# Minibinder edits against an Actinomycetes cupin domain-containing protein

The target is a cupin domain-containing protein from Actinomycetes.

Target sequence: MRPFRRIVTGHTASGQAAIVEDAECPHVQTTAGAQVANLWLHEGTPRNDDVHRDPVGPDVPLPPPRGGGVLRVVEFGPRERGEAPYLHRTDSLDYAFVVAGEIVAVVGEDETVMRPGDVLIQRGTTHAWENRSDAPCTVLFVLLDAEPLVRTPPGSPVAH

Starting binder sequence: MSYEEKYKKAKELIQELYEEGYTSREVIPEVYEFFEKDYGTIEEAKKNPEVKKIFNELAILFI

All structures and effects on binding described here are computed, and none has been measured.

## Round 1: E20K

E20, in the binder's first helix, has no lasting contact with the target. Reversing its charge leaves predicted binding about the same, so the starting design remains the running best. The lysine only grazes target G155, probably too lightly for its charge to matter.

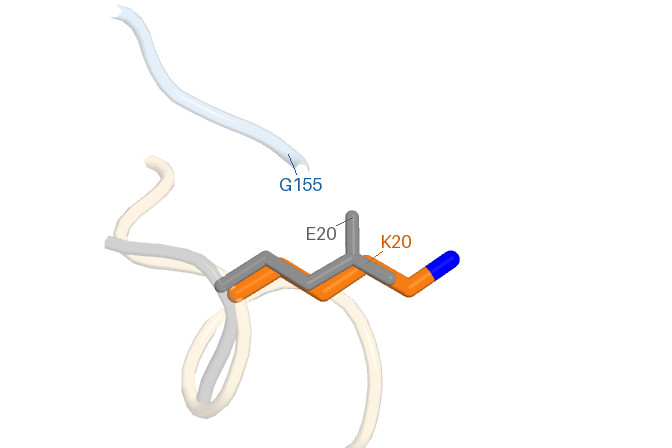
E20K beside target G155, with the old side chain in gray, the new one in orange and target residues in blue. These views use one predicted model apiece and draw its polar contacts as dashes; some don't hold up in repeat predictions, and the text doesn't count them.

## Round 2: R25P

Binder R25, in helix 2, forms a salt bridge with target D145 and a hydrogen bond to the P64 backbone. It also lies against P63 and the like-charged R66. The proline variant is expected to be a weaker binder and is dropped. Proline touches target P63 and T90 but cannot make either polar interaction, which likely outweighs any relief from repulsion by R66.

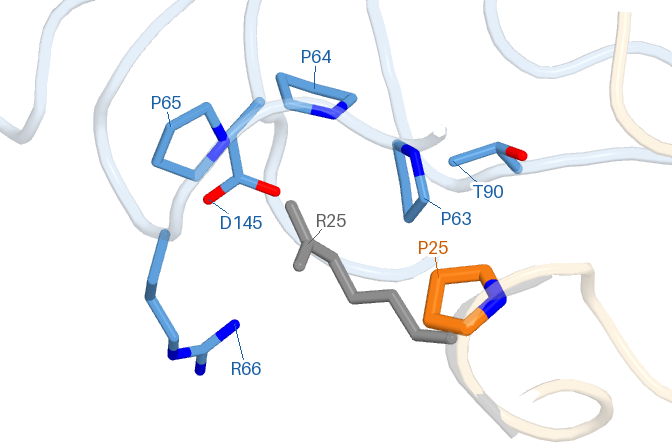
R25P with target P63, P64, P65, R66, T90 and D145.

## Round 3: Y18F

Y18 in binder helix 1 rests against target H88. Removing its hydroxyl gives a predicted gain, and Y18F becomes the running best.

Phenylalanine keeps the H88 contact. Near the binder's C-terminus, I60 now touches target A32 and the F62 backbone hydrogen-bonds to H88, while I63 loses its backbone bond to H127 and its contact with F141. The ring may sit more comfortably without a polar group that has no evident partner on the target.

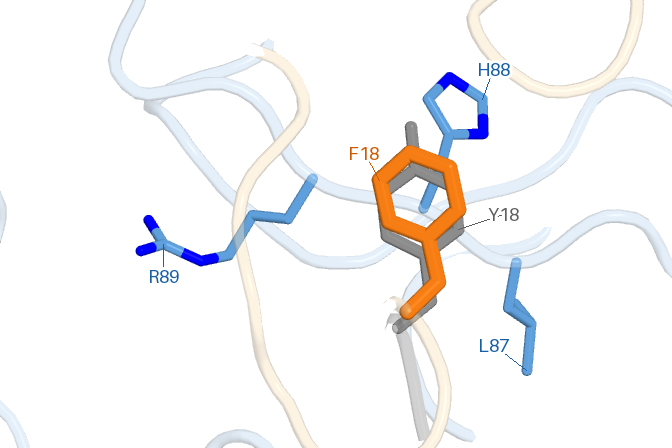
Y18F with target L87, H88 and R89.

## Round 4: I63S

I63, the binder's last residue, nestles against target V74 and F76, and its backbone hydrogen-bonds to H88 and W129. Serine here brings a predicted loss and is not kept.

Of those interactions, only the H88 bond survives. The binder shifts, and although its K11 gains contact with target Y86, its I60 leaves A32 and F76. A small polar side chain probably cannot fill the hydrophobic space that anchors this end of the chain.

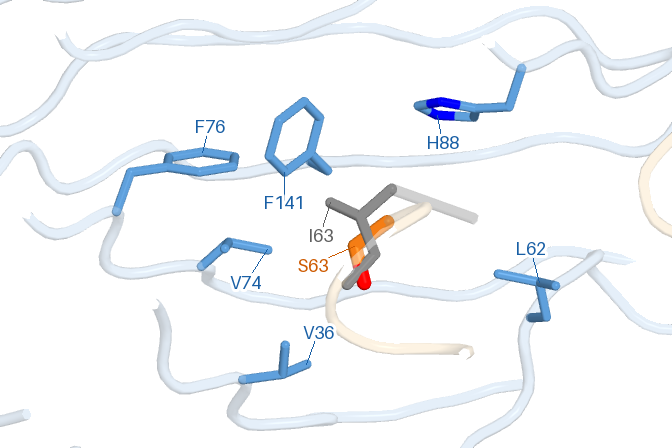
I63S with target V36, L62, V74, F76, H88 and F141.

## Round 5: E57I

E57 in binder helix 4 uses its backbone to hydrogen-bond to target T31 and A32. With isoleucine, no real change in binding is expected, and the running best stands. The A32 bond persists while the T31 bond goes, as does a distant contact between binder Y22 and target P154. The position seems to contribute mainly through its backbone, with little need for the charge.

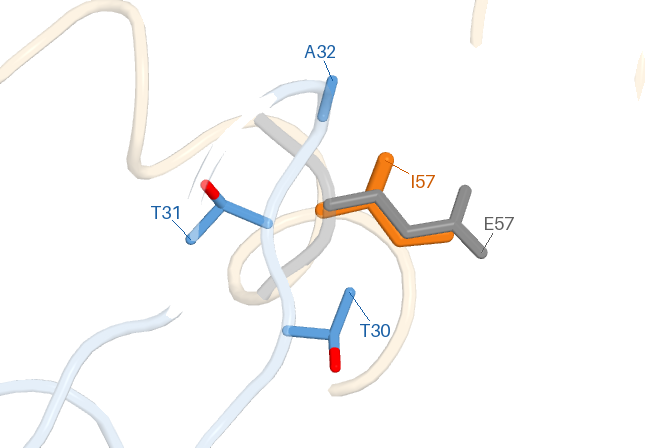
E57I with target T30, T31 and A32.

## Round 6: S24Y

Binder S24, at the start of helix 2, sits against target P63 and T90. It shares a backbone-to-backbone hydrogen bond with R89, and its hydroxyl bonds to both the R89 backbone and T90. The tyrosine variant is expected to be a much weaker binder and is discarded.

The ring lies against target L62 and P63 and the backbone pairing holds, but the hydroxyl's bonds disappear. Binder I28, I60 and F62 also lose contacts. Tyrosine is likely too large for a spot where serine's short reach matches its partners.

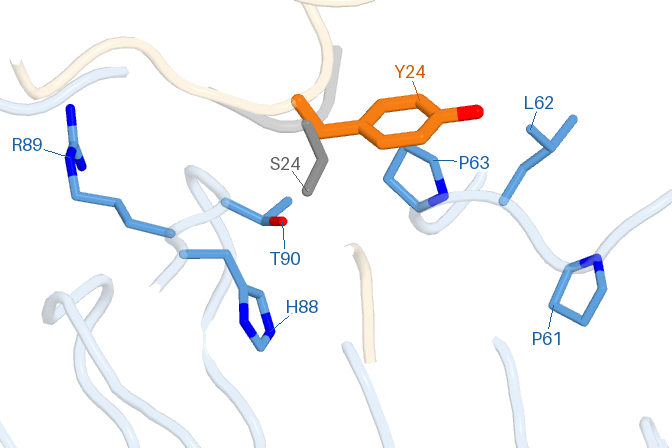
S24Y with target P61, L62, P63, H88, R89 and T90.

## Round 7: Y7V

Y7 in binder helix 1 only brushes target A32. Predicted binding is essentially unchanged with valine, which is not adopted. The smaller side chain makes no steady target contact, and binder R25 slips off target P63. The original ring apparently adds little to the interface.

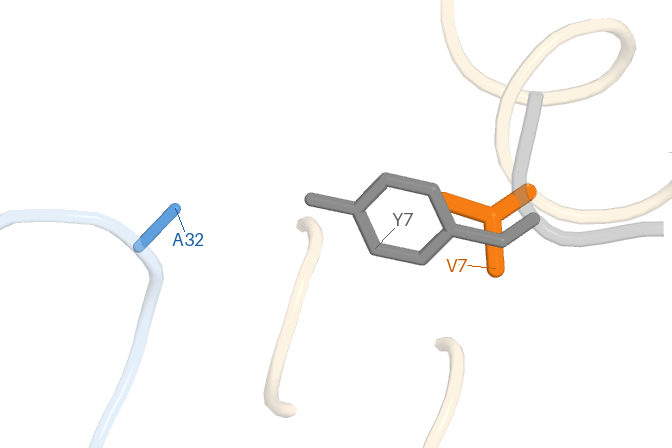
Y7V near target A32.

## Round 8: L61M

Binder L61, in helix 4, leans on target Y86. Methionine is expected to bind about as well, so leucine stays. The new side chain touches the same ring. Elsewhere, binder K11 gains a hydrogen bond and contact with Y86, while binder E26 loses its salt bridge to target R151. Either hydrophobic side chain seems able to cover this tyrosine.

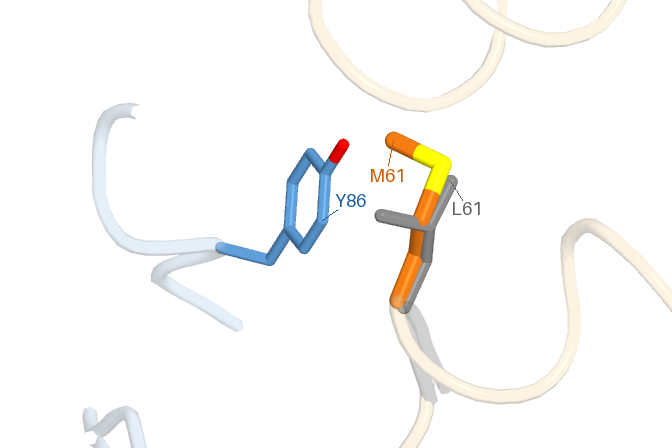
L61M with target Y86.

## Round 9: E20H

In the running best, binder E20 skims the target loop at P154, G155 and S156. Histidine yields neither a predicted gain nor a predicted loss and is set aside. It just reaches P154, and a salt bridge appears elsewhere between binder K11 and target E83. As with lysine, the position seems too peripheral to matter.

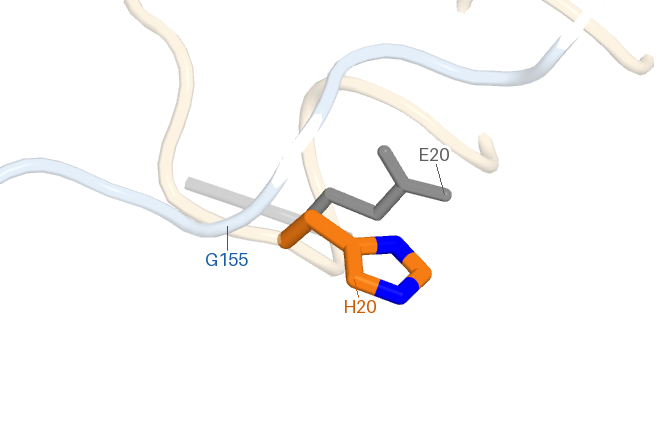
E20H near target G155.

## Round 10: F18L

Binder F18 lies against target H88. The leucine variant is expected to be a weaker binder, so phenylalanine stays. Leucine still touches H88, but binder S24 loses its side-chain bond to the target R89 backbone and its close fit against T90. Hydrophobicity alone appears insufficient: a flat ring may better match the histidine and help hold S24 in place.

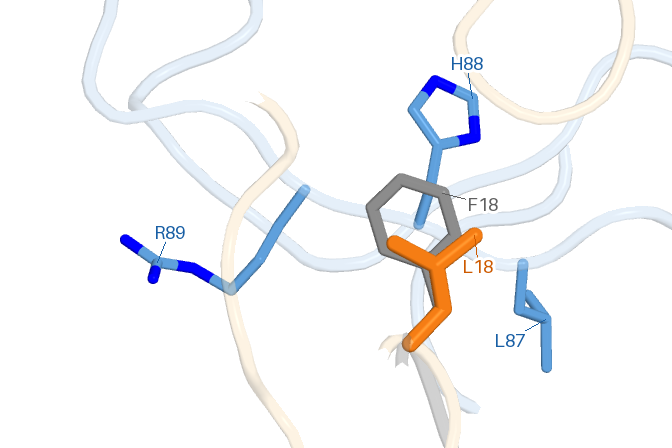
F18L with target L87, H88 and R89.

## Round 11: L58F

L58 in binder helix 4 makes only glancing contact with target T31. The result of enlarging it is a predicted loss, and the edit is dropped.

Phenylalanine finds no steady partner on the target. Binder I60 loses target A32 and Y86, and F62 loses its backbone bond to H88, although binder Q15, E57 and I63 gain contacts. The effect is probably indirect, with the larger ring disturbing how the binder's C-terminal segment sits.

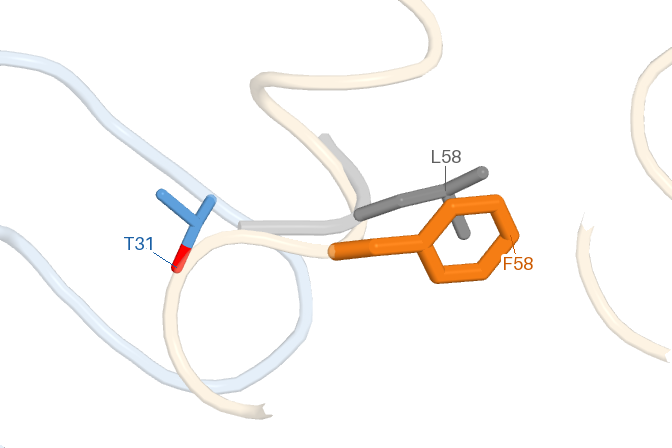
L58F near target T31.

## Round 12: E20M

Binder E20, at the fringe of the target's P154 to S156 loop, now becomes hydrophobic. Predicted binding holds level and the running best is unchanged. Methionine lightly brushes P154 and S156. Binder K46 gains a salt bridge to target D59, while the E26 bridge to target R151 and the I60 contact with target A32 go. Charge and polarity at position 20 both seem unimportant.

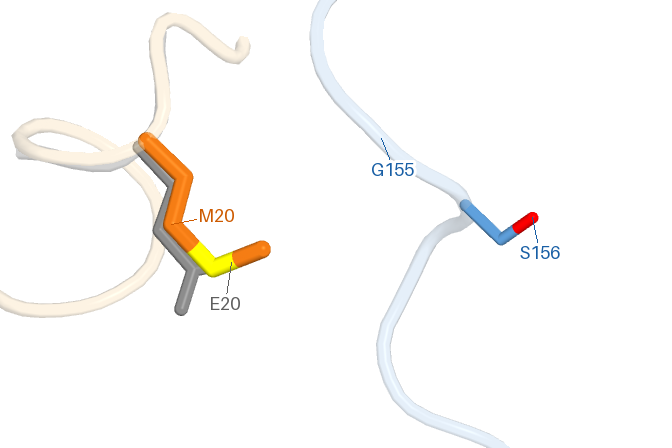
E20M near target G155 and S156.

## Round 13: E57Y

Binder E57 holds target T31 and A32 through backbone hydrogen bonds. The tyrosine variant is expected to be no stronger or weaker, and it is not carried forward. Its ring spreads over target T30, T31 and A32, and only the A32 bond remains. Binder K11 also pairs with target E83. Together with isoleucine, this suggests that side-chain identity here matters little, even when it adds contact.

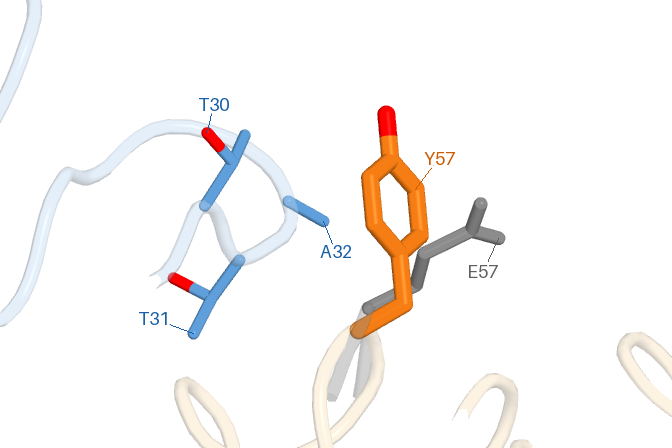
E57Y with target T30, T31 and A32.

## Round 14: S24E

Binder S24 hydrogen-bonds to target R89 and T90 while tucked against P63. Glutamate produces a predicted loss, and serine is retained.

The longer side chain touches target L62, P63 and T90, and both the T90 bond and the backbone pairing with R89 remain. The side-chain bond to the R89 backbone is gone, as it was with tyrosine. A charged carboxylate cannot donate that bond, and it is probably also too bulky for the site.

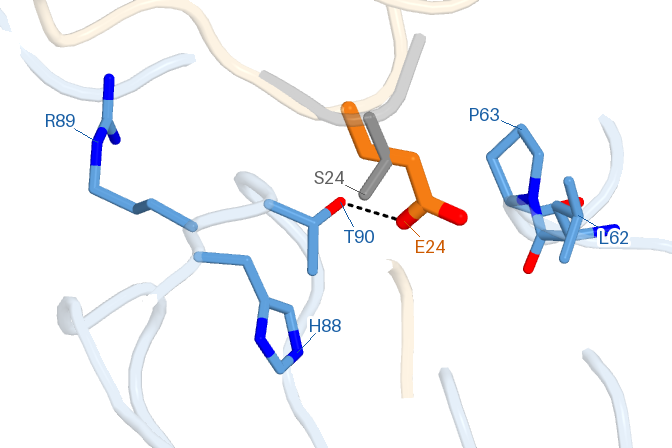
S24E with target L62, P63, H88, R89 and T90.

## Round 15: Y7F

Binder Y7 is just within reach of target A32. Taking away its hydroxyl makes no appreciable predicted difference, so tyrosine stays. Like valine, phenylalanine has no persistent target contact, and binder Y22 parts from target P154. Position 7 appears to lie outside the working interface.

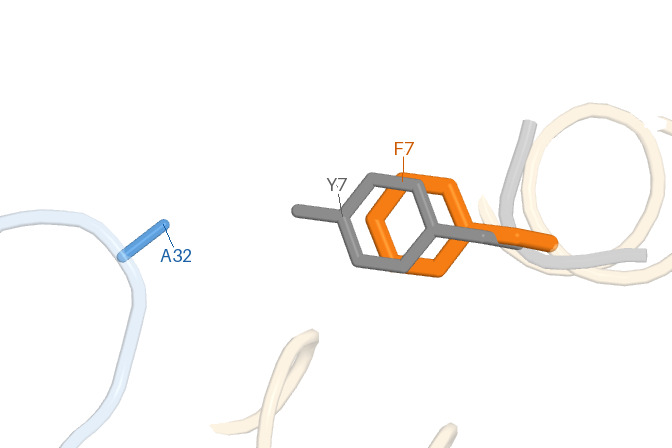
Y7F near target A32.

## Round 16: A59T

A59 in binder helix 4 makes a backbone hydrogen bond to target T31. Expected binding with threonine is about the same, and alanine is kept. Threonine preserves that bond, rests against T31 and hydrogen-bonds to target Q29. Binder N56 also gains bonds to Q29 and the T30 backbone, while Y22 loses target P154. The contacts do not explain the lack of improvement, though new hydrogen bonds often only replace bonds to water.

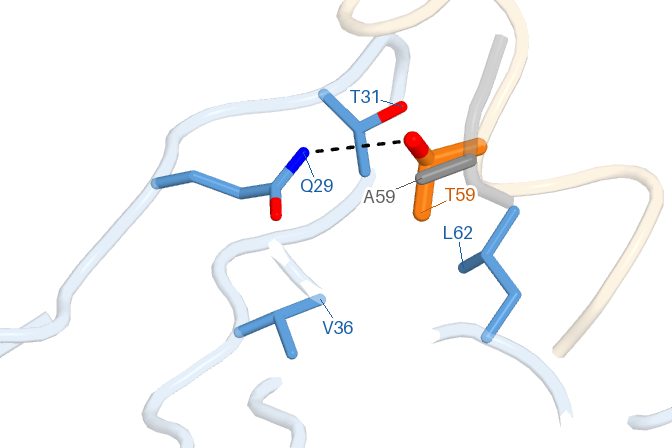
A59T with target Q29, T31, V36 and L62.

## Round 17: F18N

Binder F18, the ring against target H88, is exchanged for a small polar residue. The variant is expected to be a weaker binder and is not kept. Asparagine still reaches H88, but binder S24 again loses its side-chain bond to the target R89 backbone, and Y22 leaves target P154. Across tyrosine, leucine and asparagine, the comparisons suggest that this site prefers a side chain that is both aromatic and nonpolar.

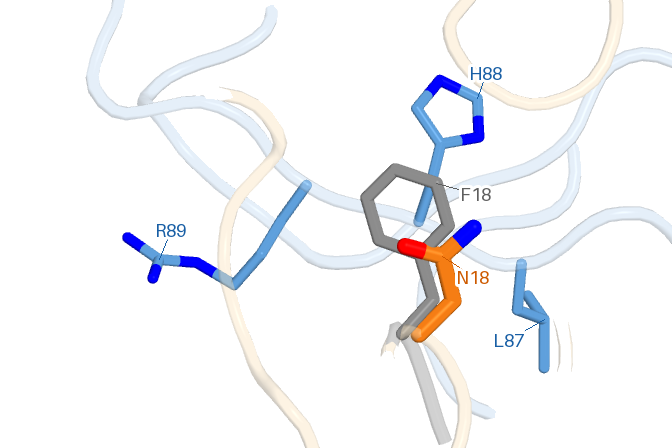
F18N with target L87, H88 and R89.

## Round 18: N56V

N56 in binder helix 4 engages the target through a backbone hydrogen bond to T31. With valine, the design is expected to be a stronger binder and becomes the running best. The backbone bond remains, and the new side chain fits against target Q29 and V60. The likely benefit is a compact nonpolar contact where the asparagine side chain had no steady partner.

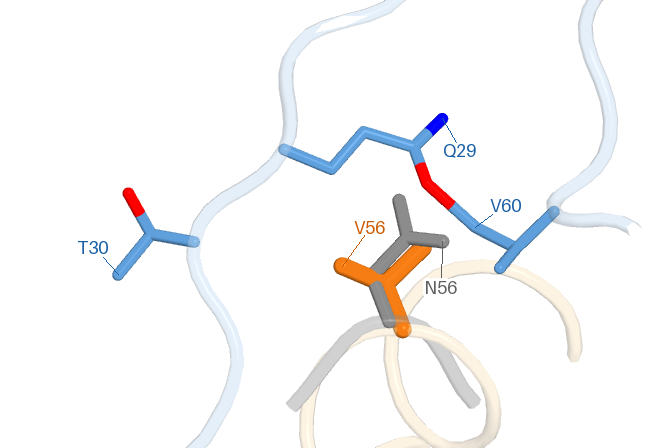
N56V with target Q29, T30 and V60.

## The final design: Y18F + N56V

The best design overall carries Y18F + N56V. It is expected to be a much stronger binder than the starting design, and its interface is predicted with confidence.

Final binder sequence: MSYEEKYKKAKELIQELFEEGYTSREVIPEVYEFFEKDYGTIEEAKKNPEVKKIFVELAILFI

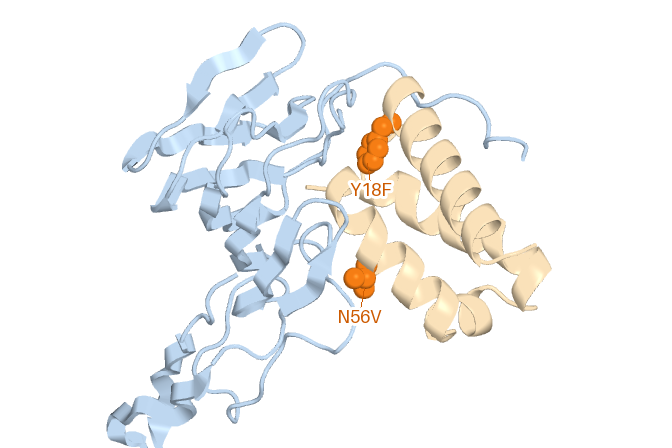
The whole final complex, with the target in pale blue, the binder in pale orange and the side chains that differ from the start as orange spheres.

## What the target wants from a binder

The predictions favor a close fit to the target's H88 to T90 loop. Binder position 18 does best with phenylalanine against H88. Position 24 favors serine, small enough to fit and able to hydrogen-bond to both R89 and T90. Next to it, R25 reaches target D145 and the P64 backbone, though proline is the only alternative tested.

At the binder's C-terminal end, the predictions favor hydrophobic side chains alongside backbone hydrogen bonds. V56 meets target Q29 and V60, and I63 sits against V36, V74 and F76 while its backbone bonds to H88 and W129. Leucine or methionine serves at position 61 against Y86. Binder I28, I60 and F62 add nonpolar contact, and E26 and K52 form salt bridges with target R151 and D59, but none of these is tested by an edit.

The edits to avoid, on these predictions, are bulky or acidic residues at 24, proline at 25, leucine or asparagine at 18, phenylalanine at 58 and serine at 63. Binder positions 7, 20, 57 and 59 tolerate the substitutions tried, and extra contacts there bring no predicted gain.